Designing a minibinder against an ATP-dependent DNA ligase

A protein surface that mixes charged and nonpolar groups poses a chemical problem. A binder gains by covering the nonpolar ones, but it must compensate each polar group that it takes away from water. The target here was such a surface, on an ATP-dependent DNA ligase from Pirellulaceae (possibly a single domain of it), and the binder had 68 residues. All structures and effects on binding were computed, and none was tested by experiment.

Target sequence: MSLRFTIALHRIGPGLDRDTSAGVPITDHLDWFFETTLDQANSLKTFASSIEDFESSAIATTQLVDHRVAYLDYDGDVSGNRGSVQRLVTGTYQLVASSANRFAIGPIAIEKAVASDSQLDQEPDAHQIRETLLRLLKQHETIELTF

Starting binder: QSILEERFGERVYPAAALAIAAAMMSRDRSIPPPFSEEERQEALRIYIDFGFSTEQYRAALREARRQQ

Each candidate was made from the parent, the best design up to that point, and compared with it. The starting binder, which the prediction could not place reliably on the target, was the first parent.

The binder replacement G51->W was predicted to impair binding. It put a large aromatic ring in place of a flexible loop glycine, but the binder still had no dependable position, so no contact could explain the result.

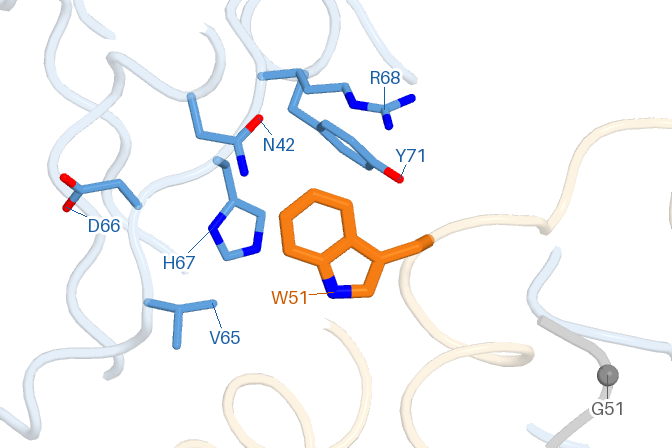
G51->W with target N42, V65, D66, H67, R68 and Y71, the old binder superimposed on the new pose; old side chains are gray, new ones orange and target residues blue. Each close-up shows one of several predicted models, with close polar atoms joined by dashes; the text goes by what most predictions agree on, which may be fewer bonds.

R27->I/E55->Q came out behind in the prediction. It removed one charge from a loop and another from helix 4, and the placement stayed uncertain.

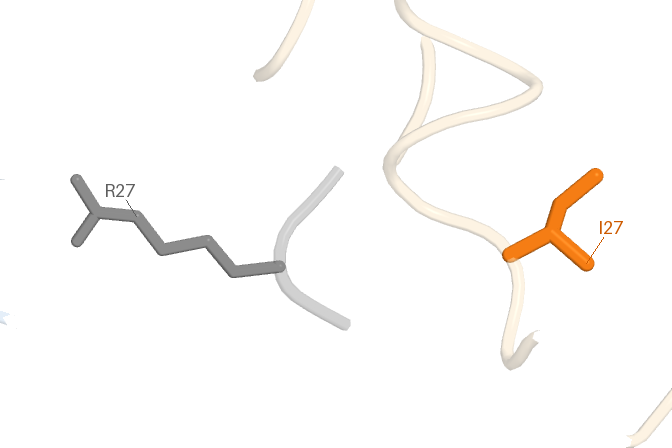
R27->I, the old binder superimposed, with no target residue near enough to draw.

For G51->Q, the predicted effect was negative. Neither a polar nor an aromatic side chain at this loop position had settled the binder on the target.

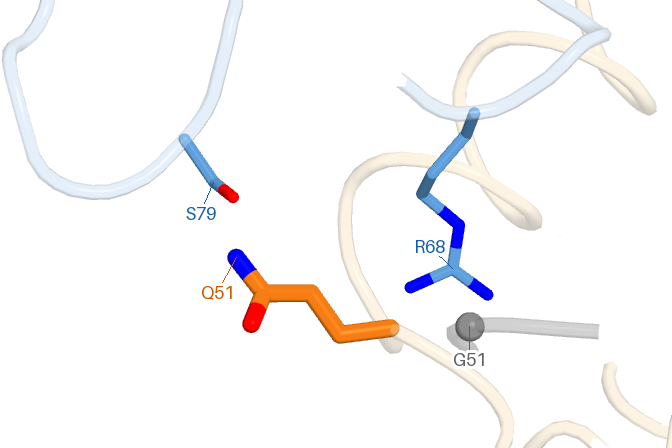
G51->Q with target R68 and S79.

With Q41->E, the binder was predicted to bind worse. An amide in helix 3 became an acid of similar size, but there were no trustworthy contacts to compare.

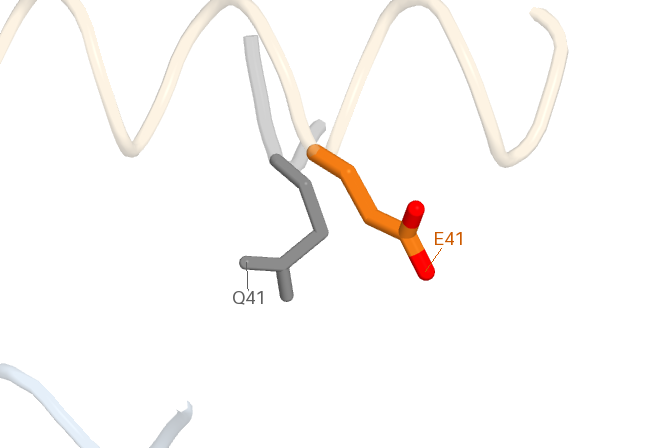
Q41->E, the old binder superimposed, with no target residue within drawing range.

R29->N/Q41->E/I48->L/T54->M also came out behind in the prediction. These changes, spread over a loop and helices 3 and 4, left the binding geometry unresolved.

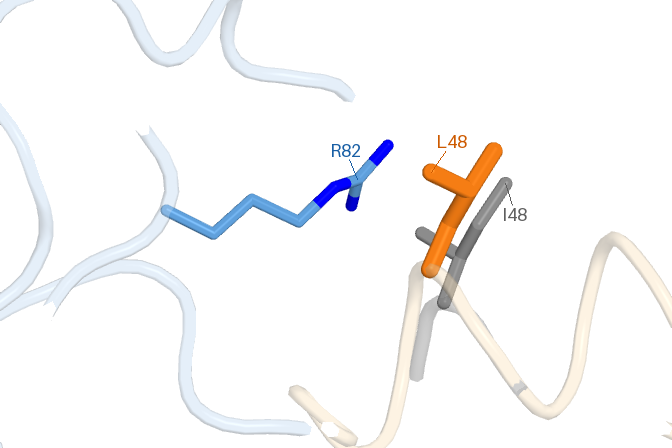
I48->L with target R82, the old binder superimposed.

With M25->R/E37->R/F50->R/T54->D, the modelled interface improved, and this candidate became the parent. The binder now took up a credible position. Its R25, in helix 2, formed a salt bridge with target E35 and lay against target V69. Its D54, in helix 4, rested on target Q40 and hydrogen bonded to the backbone of target A41. In helix 3, R37 only grazed target A115, and R50 found no lasting partner. Arginine suits a place between an acid and a valine, having a charged tip on a hydrocarbon stem, but the gain could not be assigned to any one of the four replacements.

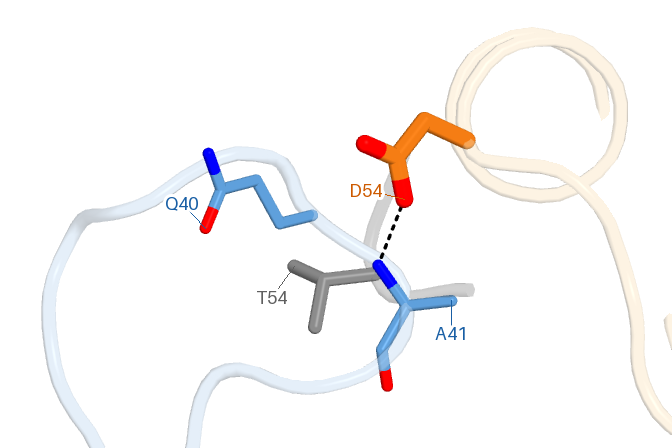
T54->D with target Q40 and A41, the old binder superimposed.

Y47->A was predicted to impair binding. In the parent, this helix 3 tyrosine covered target V69 and A70, and with alanine the binder lost its defined position. A methyl group presumably could not cover the nonpolar patch as the ring had.

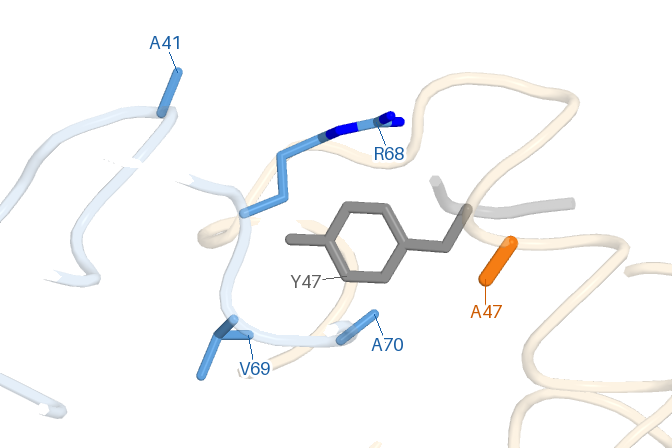
Y47->A with target A41, R68, V69 and A70.

P32->L came out far behind in the prediction, and the placement became unreliable. The loop proline had no persistent target contact, so the interface offered no explanation. Proline restricts the backbone, and an effect on loop shape was one possibility.

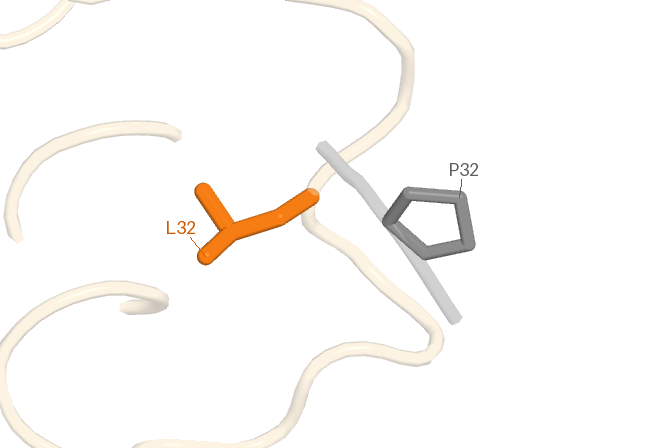
P32->L, the variant superimposed on the earlier pose, with no target residue nearby.

The predicted effect of M24->F was negative. The methionine, in helix 2, had only brushed target R4 and D73, and with phenylalanine no convincing pose remained. A rigid ring may have been harder to accommodate there than a flexible chain.

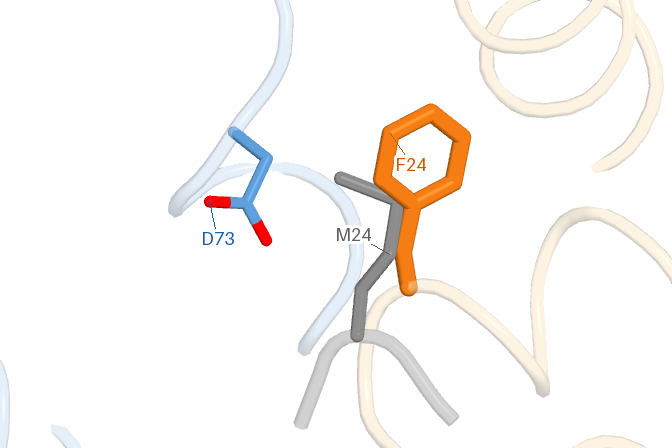
M24->F with target D73.

A21->V was predicted to improve binding greatly and was carried forward. The alanine in helix 2 had made no regular contact, and valine just reached target V69. More happened elsewhere: binder R25 settled against target E35, binder Y47 hydrogen bonded to the backbone of target A41, and binder L61 met target D39. The extra nonpolar bulk probably helped to seat the neighboring side chains, since its own contact seemed too slight for so large a gain.

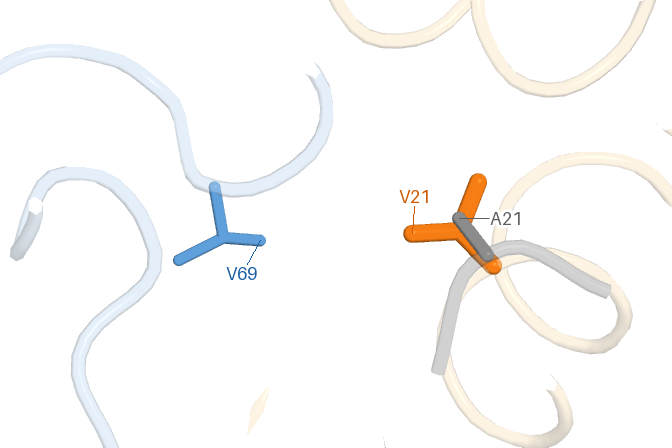
A21->V with target V69.

With M24->F/D28->S, the modelled interface deteriorated sharply. Binder M24 had by now been resting on target D73, while the loop residue D28 had no stable partner. The complex again became uncertain, as it had with phenylalanine alone, although the serine's share was unknown.

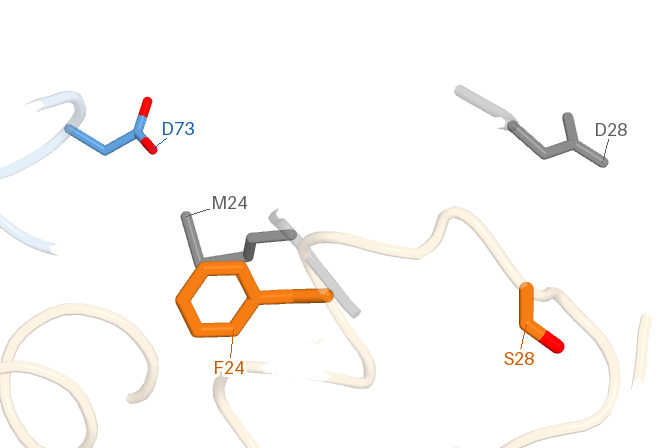
M24->F/D28->S with target D73, the variant superimposed on the earlier pose.

Q41->M/R45->Y/Y47->E/S53->T was predicted to bind far worse. In the parent's helix 3, Q41 and R45 lay against target Y74, and Q41 hydrogen bonded to the backbone of target D75. Binder Y47 spanned target R68, V69 and A70 while bonding to the A41 backbone, and the loop residue S53 only skimmed target A41. The candidate could not be placed reliably. Methionine lacks glutamine's amide, and glutamate is a poor cover for nonpolar groups, so several losses may have combined.

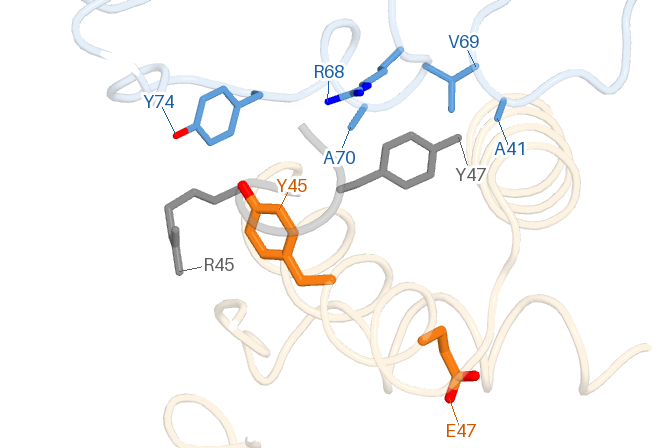
R45->Y/Y47->E with target A41, R68, V69, A70 and Y74, the variant superimposed on the earlier pose.

P33->E/P34->R came out ahead in the prediction and became the parent. Neither loop position held a contact with the target, before or after. Elsewhere, hydrogen bonds appeared between binder R25 and target Q40 (through backbone), binder Q41 and the target D73 backbone, and binder Y47 and target N42. Binder R29 left the similarly charged target R4, while close packing was lost between binder M24 and target D73 and between binder R25 and target E35. Removing two prolines may have let the loop relax and the helices adjust.

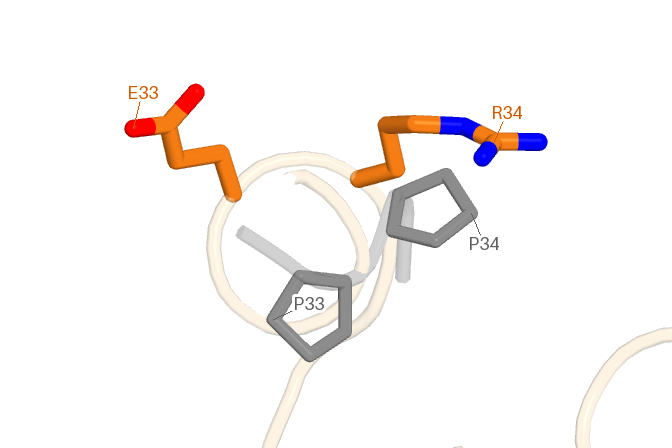
P33->E/P34->R, the old binder superimposed, with no target residue close enough to show.

Q41->L/Y57->M had a strongly negative predicted effect. Binder Q41 had bonded to the backbone of target D73 and D75. Binder Y57, in helix 4, had bonded to the backbone of target Q40 and lain against target N42 and V69. Neither new side chain could supply those hydrogen bonds, which plausibly explained why no dependable pose survived, though the two replacements were not separated.

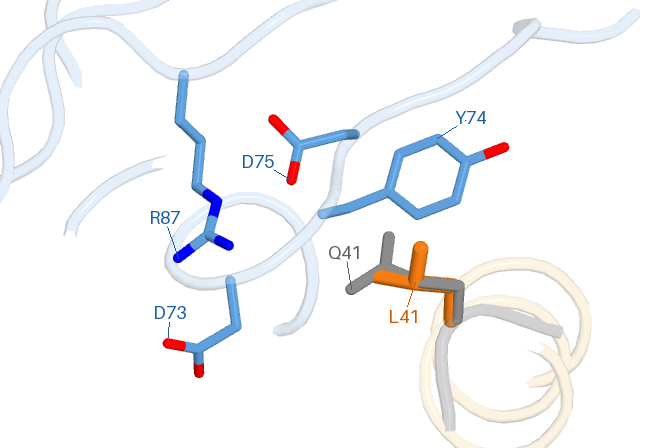
Q41->L with target D73, Y74, D75 and R87, the variant superimposed on the earlier pose.

R25->N/L44->F was predicted to impair binding severely, and the binder adopted a different pose. R25 had paired with target E35 and contacted Q40 and V69, despite the nearby positive charge of target R4. The shorter, neutral asparagine instead bonded to the backbone of target A70 and touched D73. In helix 3, L44 had fitted against target A70, D73 and Y74, whereas phenylalanine met Y71 and Y74. The new contacts apparently did not make up for the lost salt bridge and the altered fit.

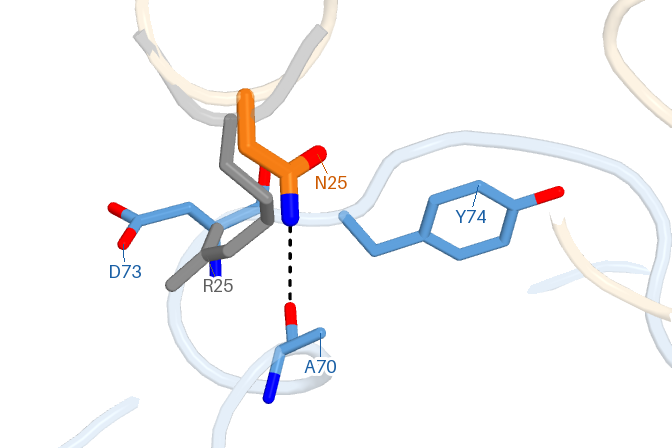
R25->N with target A70, D73 and Y74, the old binder superimposed.

R25->Y/Q41->K/R45->W/R50->E came out far behind in the prediction. Binder Y25 lay on target V69, A70 and L72 and hydrogen bonded to D73, but offered no charge to pair with E35. Binder K41 lost the glutamine's backbone bonds, W45 kept the contact with target Y74, and E50 lost a marginal one with target R68. As the pose shifted, helix 4 gained contacts with target D39 and Q40, including a salt bridge from binder R65 to D39. However, binder L44 left target Y74, and binder Y47 left target N42 and V69. Those gains seemed a poor exchange for the loosening of helix 3.

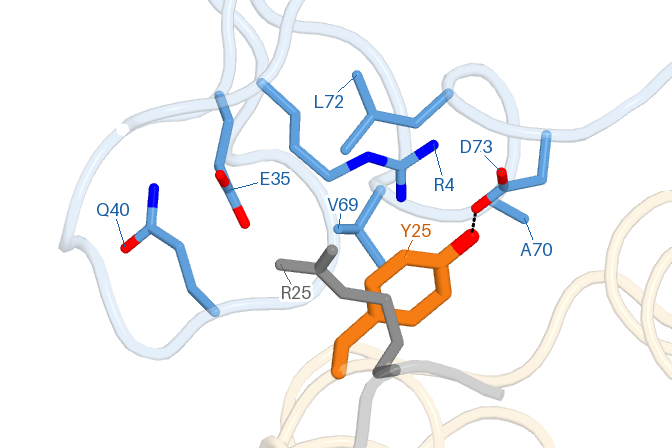
R25->Y with target R4, E35, Q40, V69, A70, L72 and D73.

With P32->L/Y47->L, the binder was predicted to bind much worse. Position 32 still had no lasting contact. Binder L47 reached only target A70, where tyrosine had also covered R68 and V69 and hydrogen bonded to N42. The pose shifted, bringing binder M24 onto target V69, D54 onto Q40 and R29 back near R4, while binder R25 lost its bonds to target E35 and Q40. Leucine apparently lacked the reach and hydroxyl of tyrosine, but P32->L had been unfavorable alone and may have contributed.

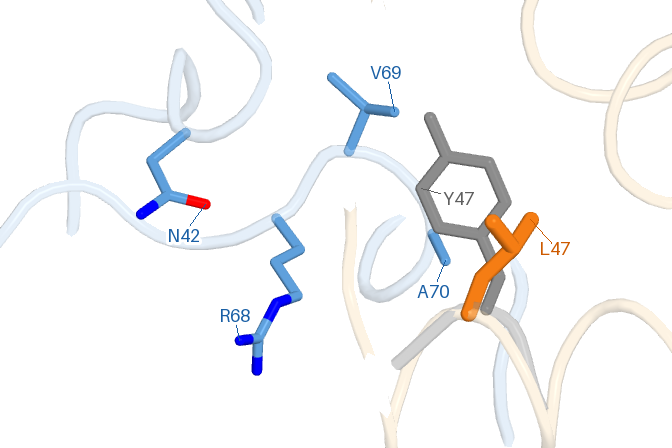
Y47->L with target N42, R68, V69 and A70.

The best design overall therefore carried A21->V/M25->R/P33->E/P34->R/E37->R/F50->R/T54->D. It was predicted to bind far better than the starting binder, with a confidently modelled interface.

Final binder: QSILEERFGERVYPAAALAIVAAMRSRDRSIPERFSREERQEALRIYIDRGFSDEQYRAALREARRQQ

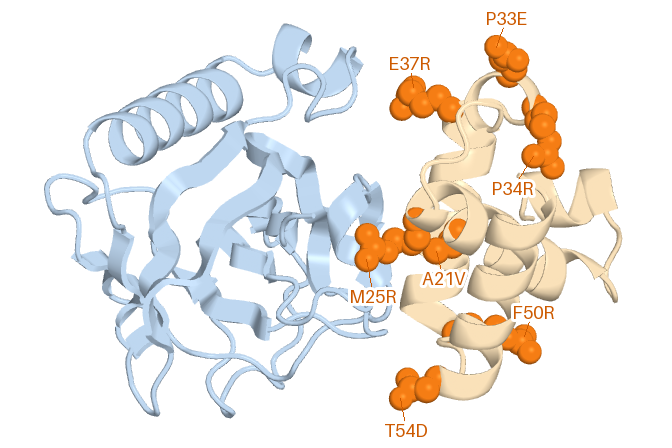
The whole final complex, with the target pale blue, the binder pale orange and side chains that differ from the start as orange spheres.

For this target, the predictions favored a nonpolar center bordered by hydrogen bonds and salt bridges. Binder helix 3 supplied the center, with aliphatic L44 and I48, the stem of R45 and the ring of Y47 covering target V69, A70, Y71 and Y74. Tyrosine at binder position 47 also reached target N42, and glutamine at 41 bonded to the target backbone at D73 and D75. In helix 2, the favored residues were a small branched valine at 21 and an arginine at 25 to pair with target E35. In helix 4, binder D54, Y57, R58 and R65 offered polar groups to target D39, Q40 and N42, with R58 forming a salt bridge to D39. Binder D49 added a hydrogen bond to target S79, although it, like several of these residues, was never varied.

The predictions argued against shrinking binder Y47, putting phenylalanine at 24 or putting leucine at 32. Candidates that gave up R25, Q41 or Y57 from the established interface also fell behind, always with other replacements present. Positions with little or no target contact still deserved attention, since changes at 21 and at 33 and 34 were predicted to improve binding.